# Design review: a minibinder for a Pseudomonas phage tail assembly chaperone

Target, the Pseudomonas phage tail assembly chaperone (possibly one domain): MAKFTIAQDPTFTKKVKIPRIGRDPVEVGFTFKYRTQSEVADLISKWGKRRQEVAEKVGEPELVETVRARLDLEGSELLEIVEAWEFDDELCHASAVALCESVQGLFARISADYFDALKAERLGN

Starting binder: NKEIKIIIYKLIFMGDFLNIDEILEFSKSPDPVELLKLIIARLEEDEDESDNWAIAYQRRQSIKFFKKELKKYEKKEKKKKKK

Modelled complex:
């Protein structure tokens, strides 16, 4: 009897390399939400629309307000792809924002790792 | 310049452009049309760095956004010249 189905598991885990100031990077386990190709397309479209809506409404904010708003958005986007992680901190919006703020460009690295992991050739890693 | 500042803040949101020094150099641009042309050229340089379709799509959406902004400001300049 076949024991395999077409449907993938709803989550998968992957170690993500997190840079640290003045110390060696650490690998931290993330449990990511599996998405099909159509679901990825929906997610990316949603992220793009959300960012465009904010950018269209930009008036004359202070630089720090703009940076904080971007980090707030990245924290929300991180929560849309991560179900759990090995950090001691509870996974929530505040801690997701704190993570993105801790290392410049970390959200971009994590999201790239996520989308790369969804490729068939990278799922076994 | 108010228009320059607004465009720079939109870049912070729409781009994966994280280098503050480059942002400061863009803020020295003399007018919105030239600034937007420089931003688009800079974003197009980065477009070829990723073979991940999701990342490439995000980059193309940012470029498309700034191309729309460019056309808006080009129309504004035409109307100013007619007045």

All structures and binding outcomes here are computed, and none has been checked by experiment.

## Candidate 1

Changing binder alanine 54 to isoleucine, in helix 4, is expected to reduce affinity. Both side chains meet target Ile44 and Phe115, so the extra bulk finds no new partner, while binder Gln58 loses contact with Ile44.

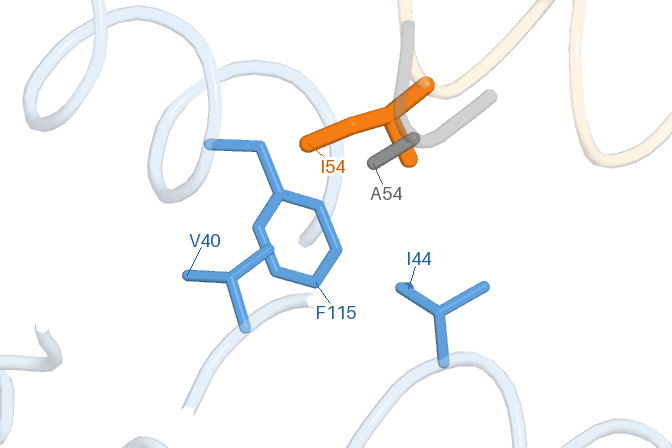
Alanine 54 (gray) to isoleucine (orange), with target Val40, Ile44 and Phe115 in blue. Dashes in these pictures mark polar contacts in a single prediction; the text counts only contacts that most of the models share.

## Candidate 2

Binder asparagine 52 to lysine and glutamine 58 to tryptophan together give a predicted loss. Loop residue 52 gives up its hydrogen bond to target Asp116, and residue 58 leaves target Ile44 for Trp47, Gly48 and Arg51. Either edit could be responsible.

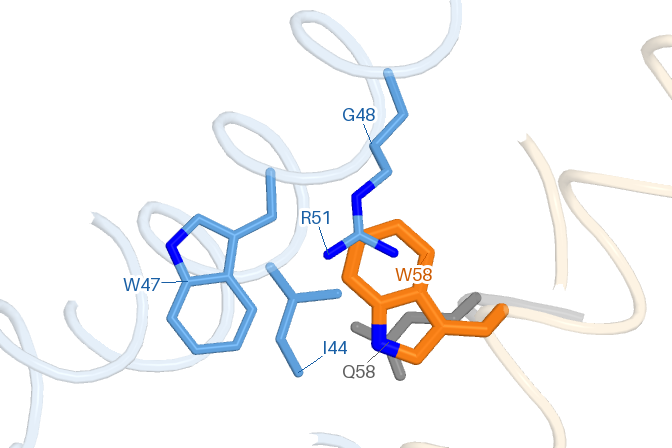
Glutamine 58 to tryptophan, with target Ile44, Trp47, Gly48 and Arg51.

## Candidate 3

In binder helix 1, lysine 2 to tyrosine with lysine 5 to tyrosine is expected to reduce affinity. Tyr2 keeps the contact with target Glu60 and adds a hydrogen bond, but Tyr5 finds no stable partner. Removing positive charge near that glutamate may be the cost.

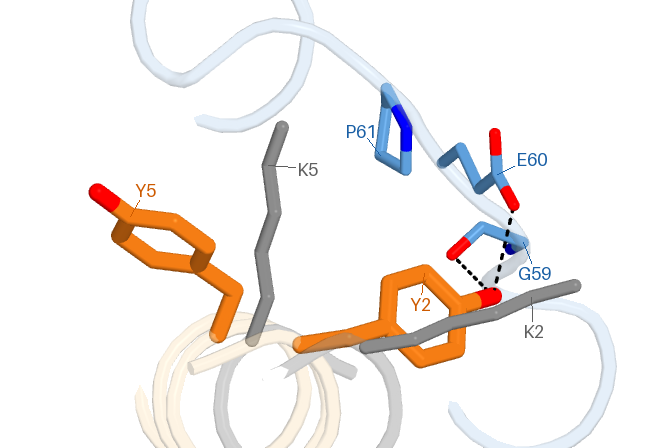
Lysines 2 and 5 to tyrosine, with target Gly59, Glu60 and Pro61.

## Candidate 4

Binder glutamine 61 to phenylalanine, in helix 4, brings a predicted gain. The glutamine only grazes target Gln52, whereas the ring lies against Ser45 and Gly48. Glycine has no side chain, which probably leaves room for a flat ring on the target helix. This candidate becomes the parent sequence.

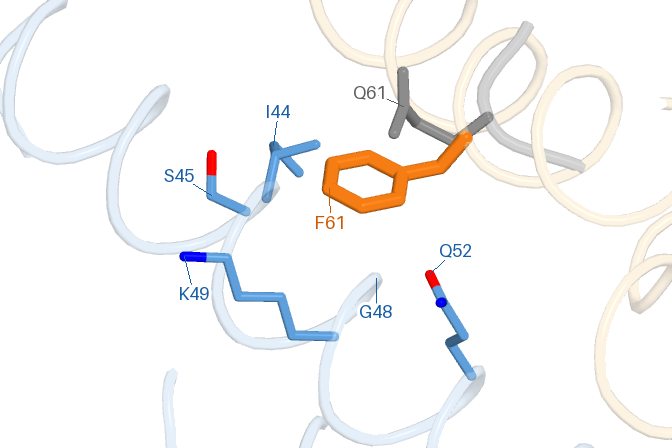
Glutamine 61 to phenylalanine, with target Ser45, Gly48 and Gln52.

## Candidate 5

Binder tyrosine 9 to glutamate, in helix 1, leaves predicted affinity about level. Tyrosine covers target Val58, Pro61, Glu62, Leu63 and Thr66. Glutamate touches Leu63 and hydrogen-bonds to Thr66, perhaps offsetting the smaller footprint.

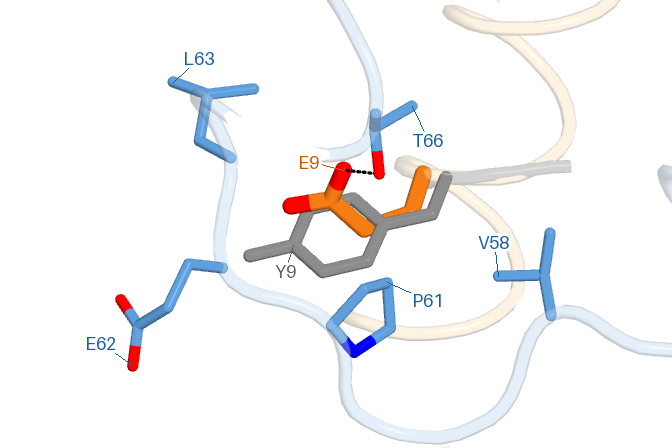
Tyrosine 9 to glutamate, with target Pro61, Leu63 and Thr66.

## Candidate 6

Pairing binder asparagine 19 to serine with glutamine 58 to phenylalanine yields a predicted loss. Loop residue 19 skims target Gln104 either way. Phe58 keeps target Ile44 and adds Trp47, Gly48 and Arg51, while contacts elsewhere come and go. The contacts do not explain the result.

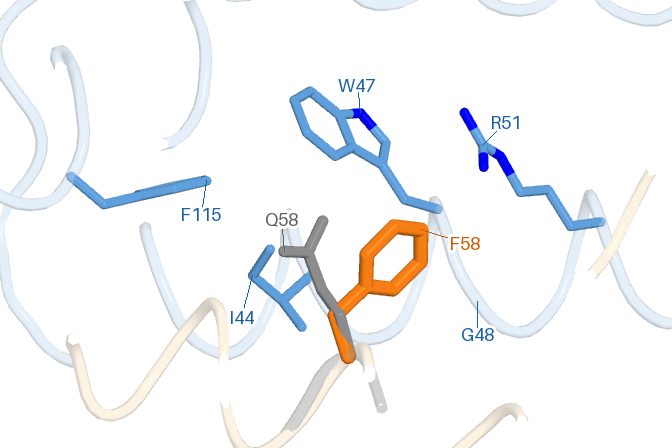
Glutamine 58 to phenylalanine, with target Ile44, Trp47, Gly48 and Arg51.

## Candidate 7

Changing binder phenylalanine 13 to isoleucine, in helix 1, is expected to enhance affinity. Both sit among target Val54, Ala55, Thr66, Ala69 and Arg70, with a backbone hydrogen bond to Arg51. Isoleucine gives up target Val58 and Leu73 but nestles against Arg51, suggesting that a compact, branched shape fits better. The edit joins the parent sequence.

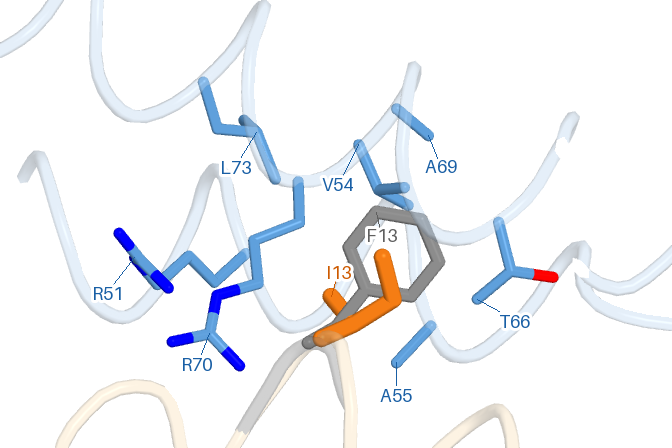
Phenylalanine 13 to isoleucine, with target Arg51, Val54, Ala69 and Leu73.

## Candidate 8

Binder tyrosine 9 to alanine makes little difference to predicted affinity. Alanine reaches only target Val58 and Pro61, and the hydrogen bond to the Leu63 backbone disappears. The tyrosine apparently contributes less than its contacts suggest.

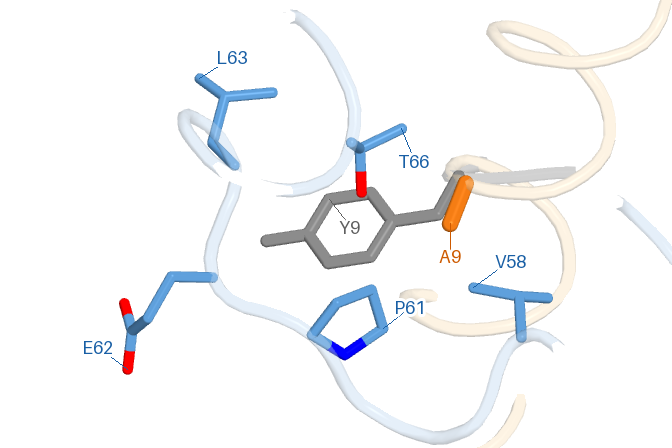
Tyrosine 9 to alanine, with target Val58, Pro61 and Leu63.

## Candidate 9

Binder tyrosine 9 to lysine with isoleucine 13 to phenylalanine produces a large predicted loss. Lys9 hydrogen-bonds to the target backbone at Pro61 instead of Leu63, and Phe13 trades packing against target Arg51 for Leu73. Undoing candidate 7 probably accounts for part of the drop.

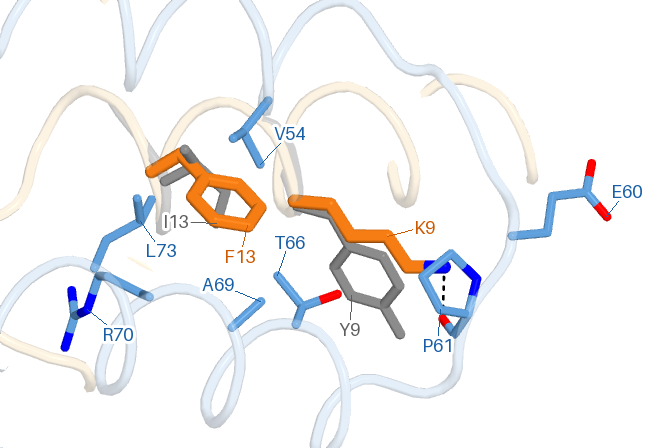
Tyrosine 9 to lysine and isoleucine 13 to phenylalanine, with target Pro61, Thr66 and Leu73.

## Candidate 10

With binder asparagine 52 to histidine, predicted affinity holds steady. The hydrogen bond to target Asp116 gives way to one with the Phe115 backbone, and the ring rests against Phe115 and Lys119. This looks like an even exchange.

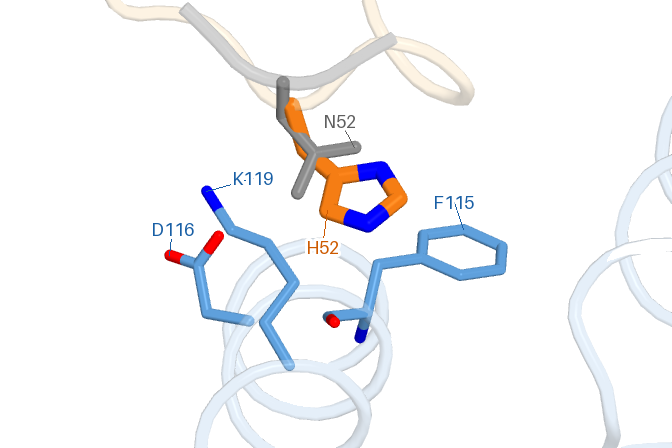
Asparagine 52 to histidine, with target Phe115, Asp116 and Lys119.

## Candidate 11

Binder isoleucine 13 to tryptophan is expected to reduce affinity sharply. Tryptophan reaches target Leu73 but loses Ala55, Thr66 and Arg51, including the backbone hydrogen bond. Binder Asp16 also loses its backbone bond to target Arg70. The indole seems too large for this site.

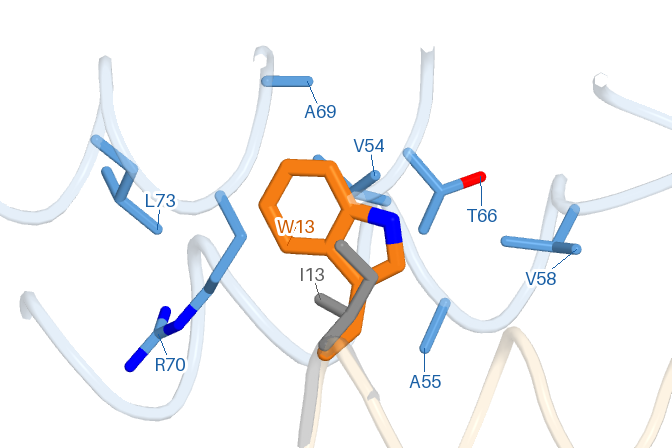
Isoleucine 13 to tryptophan, with target Val54, Ala69, Arg70 and Leu73.

## Candidate 12

Binder glutamate 69 to arginine, in helix 4, is predicted to be neutral. Neither side chain engages the target consistently, which probably explains why reversing the charge matters so little.

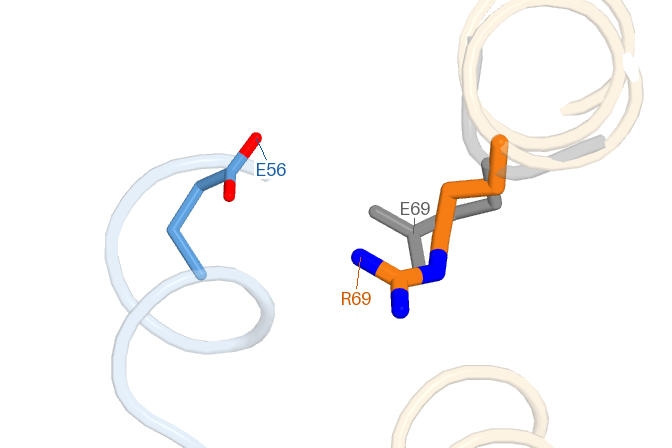
Glutamate 69 to arginine, with target Glu56.

## Candidate 13

Combining binder leucine 18 to glutamate with alanine 54 to isoleucine leaves predicted affinity much the same. Leu18 only brushes target Arg70, whereas Glu18 meets target Gly105 and Ala108 and bonds through its backbone to Gln104. Ile54 adds target Val40. Given candidate 1, the loop edit may be offsetting a cost at position 54, although the parent sequence differs.

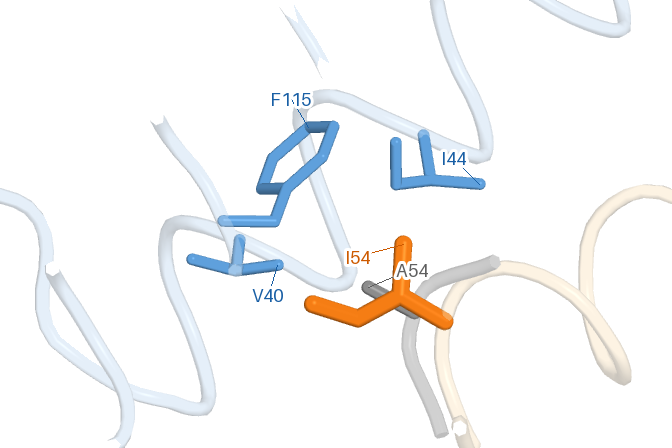
Alanine 54 to isoleucine, with target Val40, Ile44 and Phe115.

## Candidate 14

On its own, binder tyrosine 9 to lysine brings no clear predicted change. Lysine touches target Val58 and Thr66, and its hydrogen bond goes to the backbone of Pro61 rather than Leu63. The loss in candidate 9 therefore points to binder Phe13, alone or in combination with Lys9.

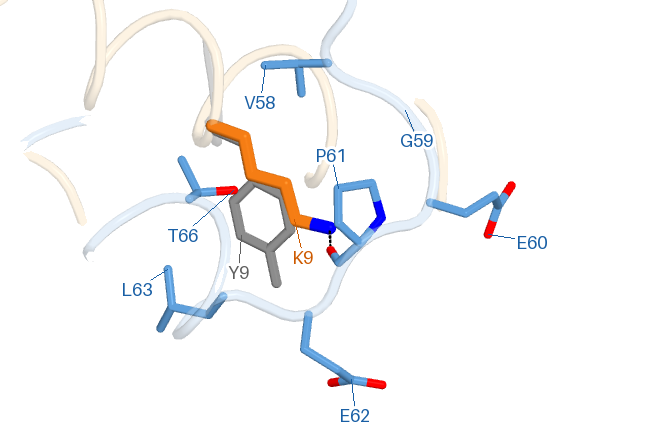
Tyrosine 9 to lysine, with target Val58, Pro61 and Thr66.

## Candidate 15

Binder lysine 2 to arginine is expected to preserve affinity. Each forms a salt bridge with target Glu60, so the two positive side chains appear interchangeable.

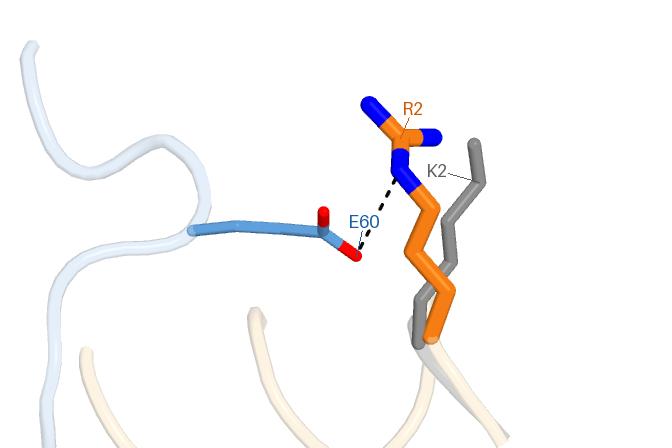
Lysine 2 to arginine, with target Glu60.

## Candidate 16

After binder tyrosine 9 to phenylalanine, predicted affinity is essentially unchanged. The ring still covers target Pro61, Glu62, Leu63 and Thr66, and the hydroxyl's bond to the Leu63 backbone seems dispensable.

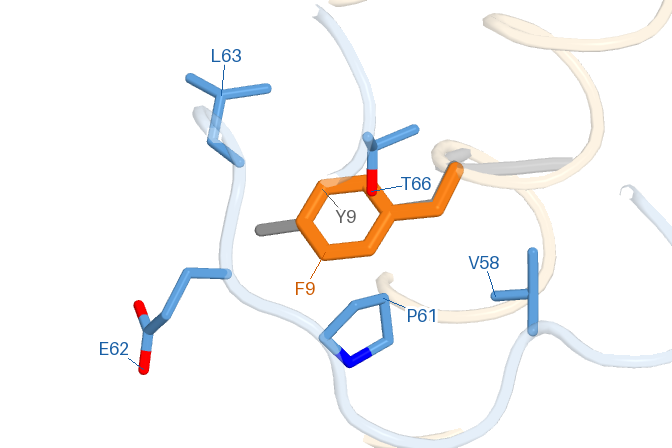
Tyrosine 9 to phenylalanine, with target Pro61, Glu62, Leu63 and Thr66.

## Candidate 17

Binder tyrosine 9 to alanine with aspartate 16 to lysine gives a predicted gain. Ala9 retains target Pro61 and Thr66. In the loop after helix 1, Asp16 forms a salt bridge with target Arg51 but lies near the like charges of Glu74 and Glu77. Lys16 pairs with target Glu77 instead and still touches Arg51. The binder backbone also gains bonds to target Arg70 at Gly15 and Leu18, while losing the one at position 16. Since Ala9 alone is neutral in candidate 8, the charge reversal is the likely cause. Both edits are carried forward.

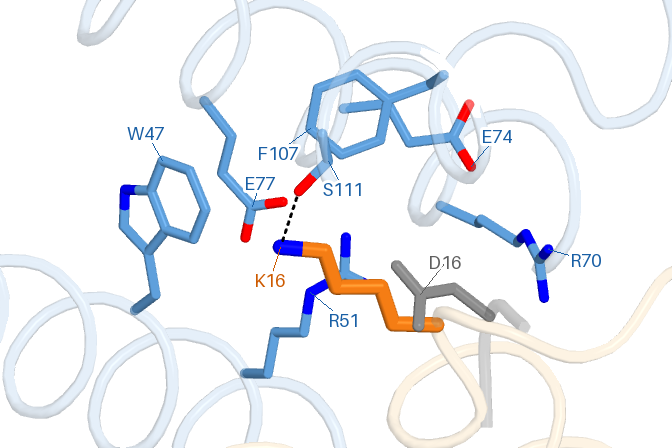
Aspartate 16 to lysine, with target Arg51, Arg70, Glu74 and Glu77.

## What the predictions favor

The best design overall is candidate 17: NKEIKIIIAKLIIMGKFLNIDEILEFSKSPDPVELLKLIIARLEEDEDESDNWAIAYQRRFSIKFFKKELKKYEKKEKKKKKK

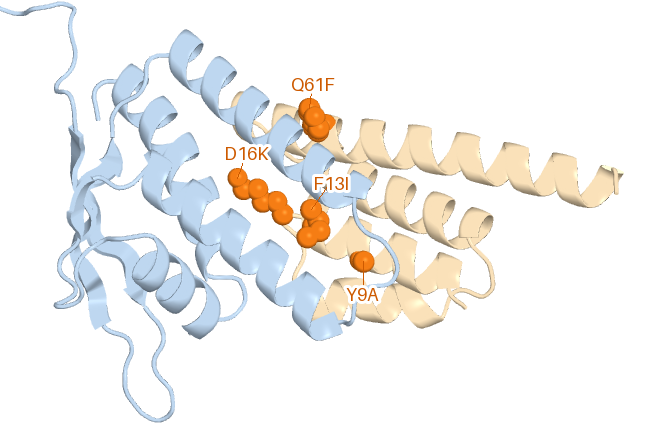
The final complex, with the target pale blue, the binder pale orange and side chains that differ from the start as orange spheres.

With Ala9, Ile13, Lys16 and Phe61, this binder shows a large predicted gain over the start, and its interface is modelled with confidence.

The predictions favor a compact, branched hydrophobic residue at binder position 13, among target Arg51, Val54, Thr66 and Ala69. They also favor an aromatic ring at position 61 over target Gly48, and probably a positive charge at position 16 facing target Glu77. Binder Ile12, Met14, Trp53, Ile55, Tyr57 and Phe65 line the interface too, but their preferences are untested.

Binder position 9 is permissive despite tyrosine's broad contacts: glutamate, alanine, lysine and phenylalanine are each about neutral. Position 52 accepts asparagine or histidine, both hydrogen-bonding to the target, and position 2 accepts lysine or arginine.

The clearest thing to avoid is aromatic bulk at binder position 13. Isoleucine at 54 offers no predicted benefit. Aromatics at 58, lysine at 52 and tyrosines at 2 and 5 also warrant caution, though each appears only in a paired edit.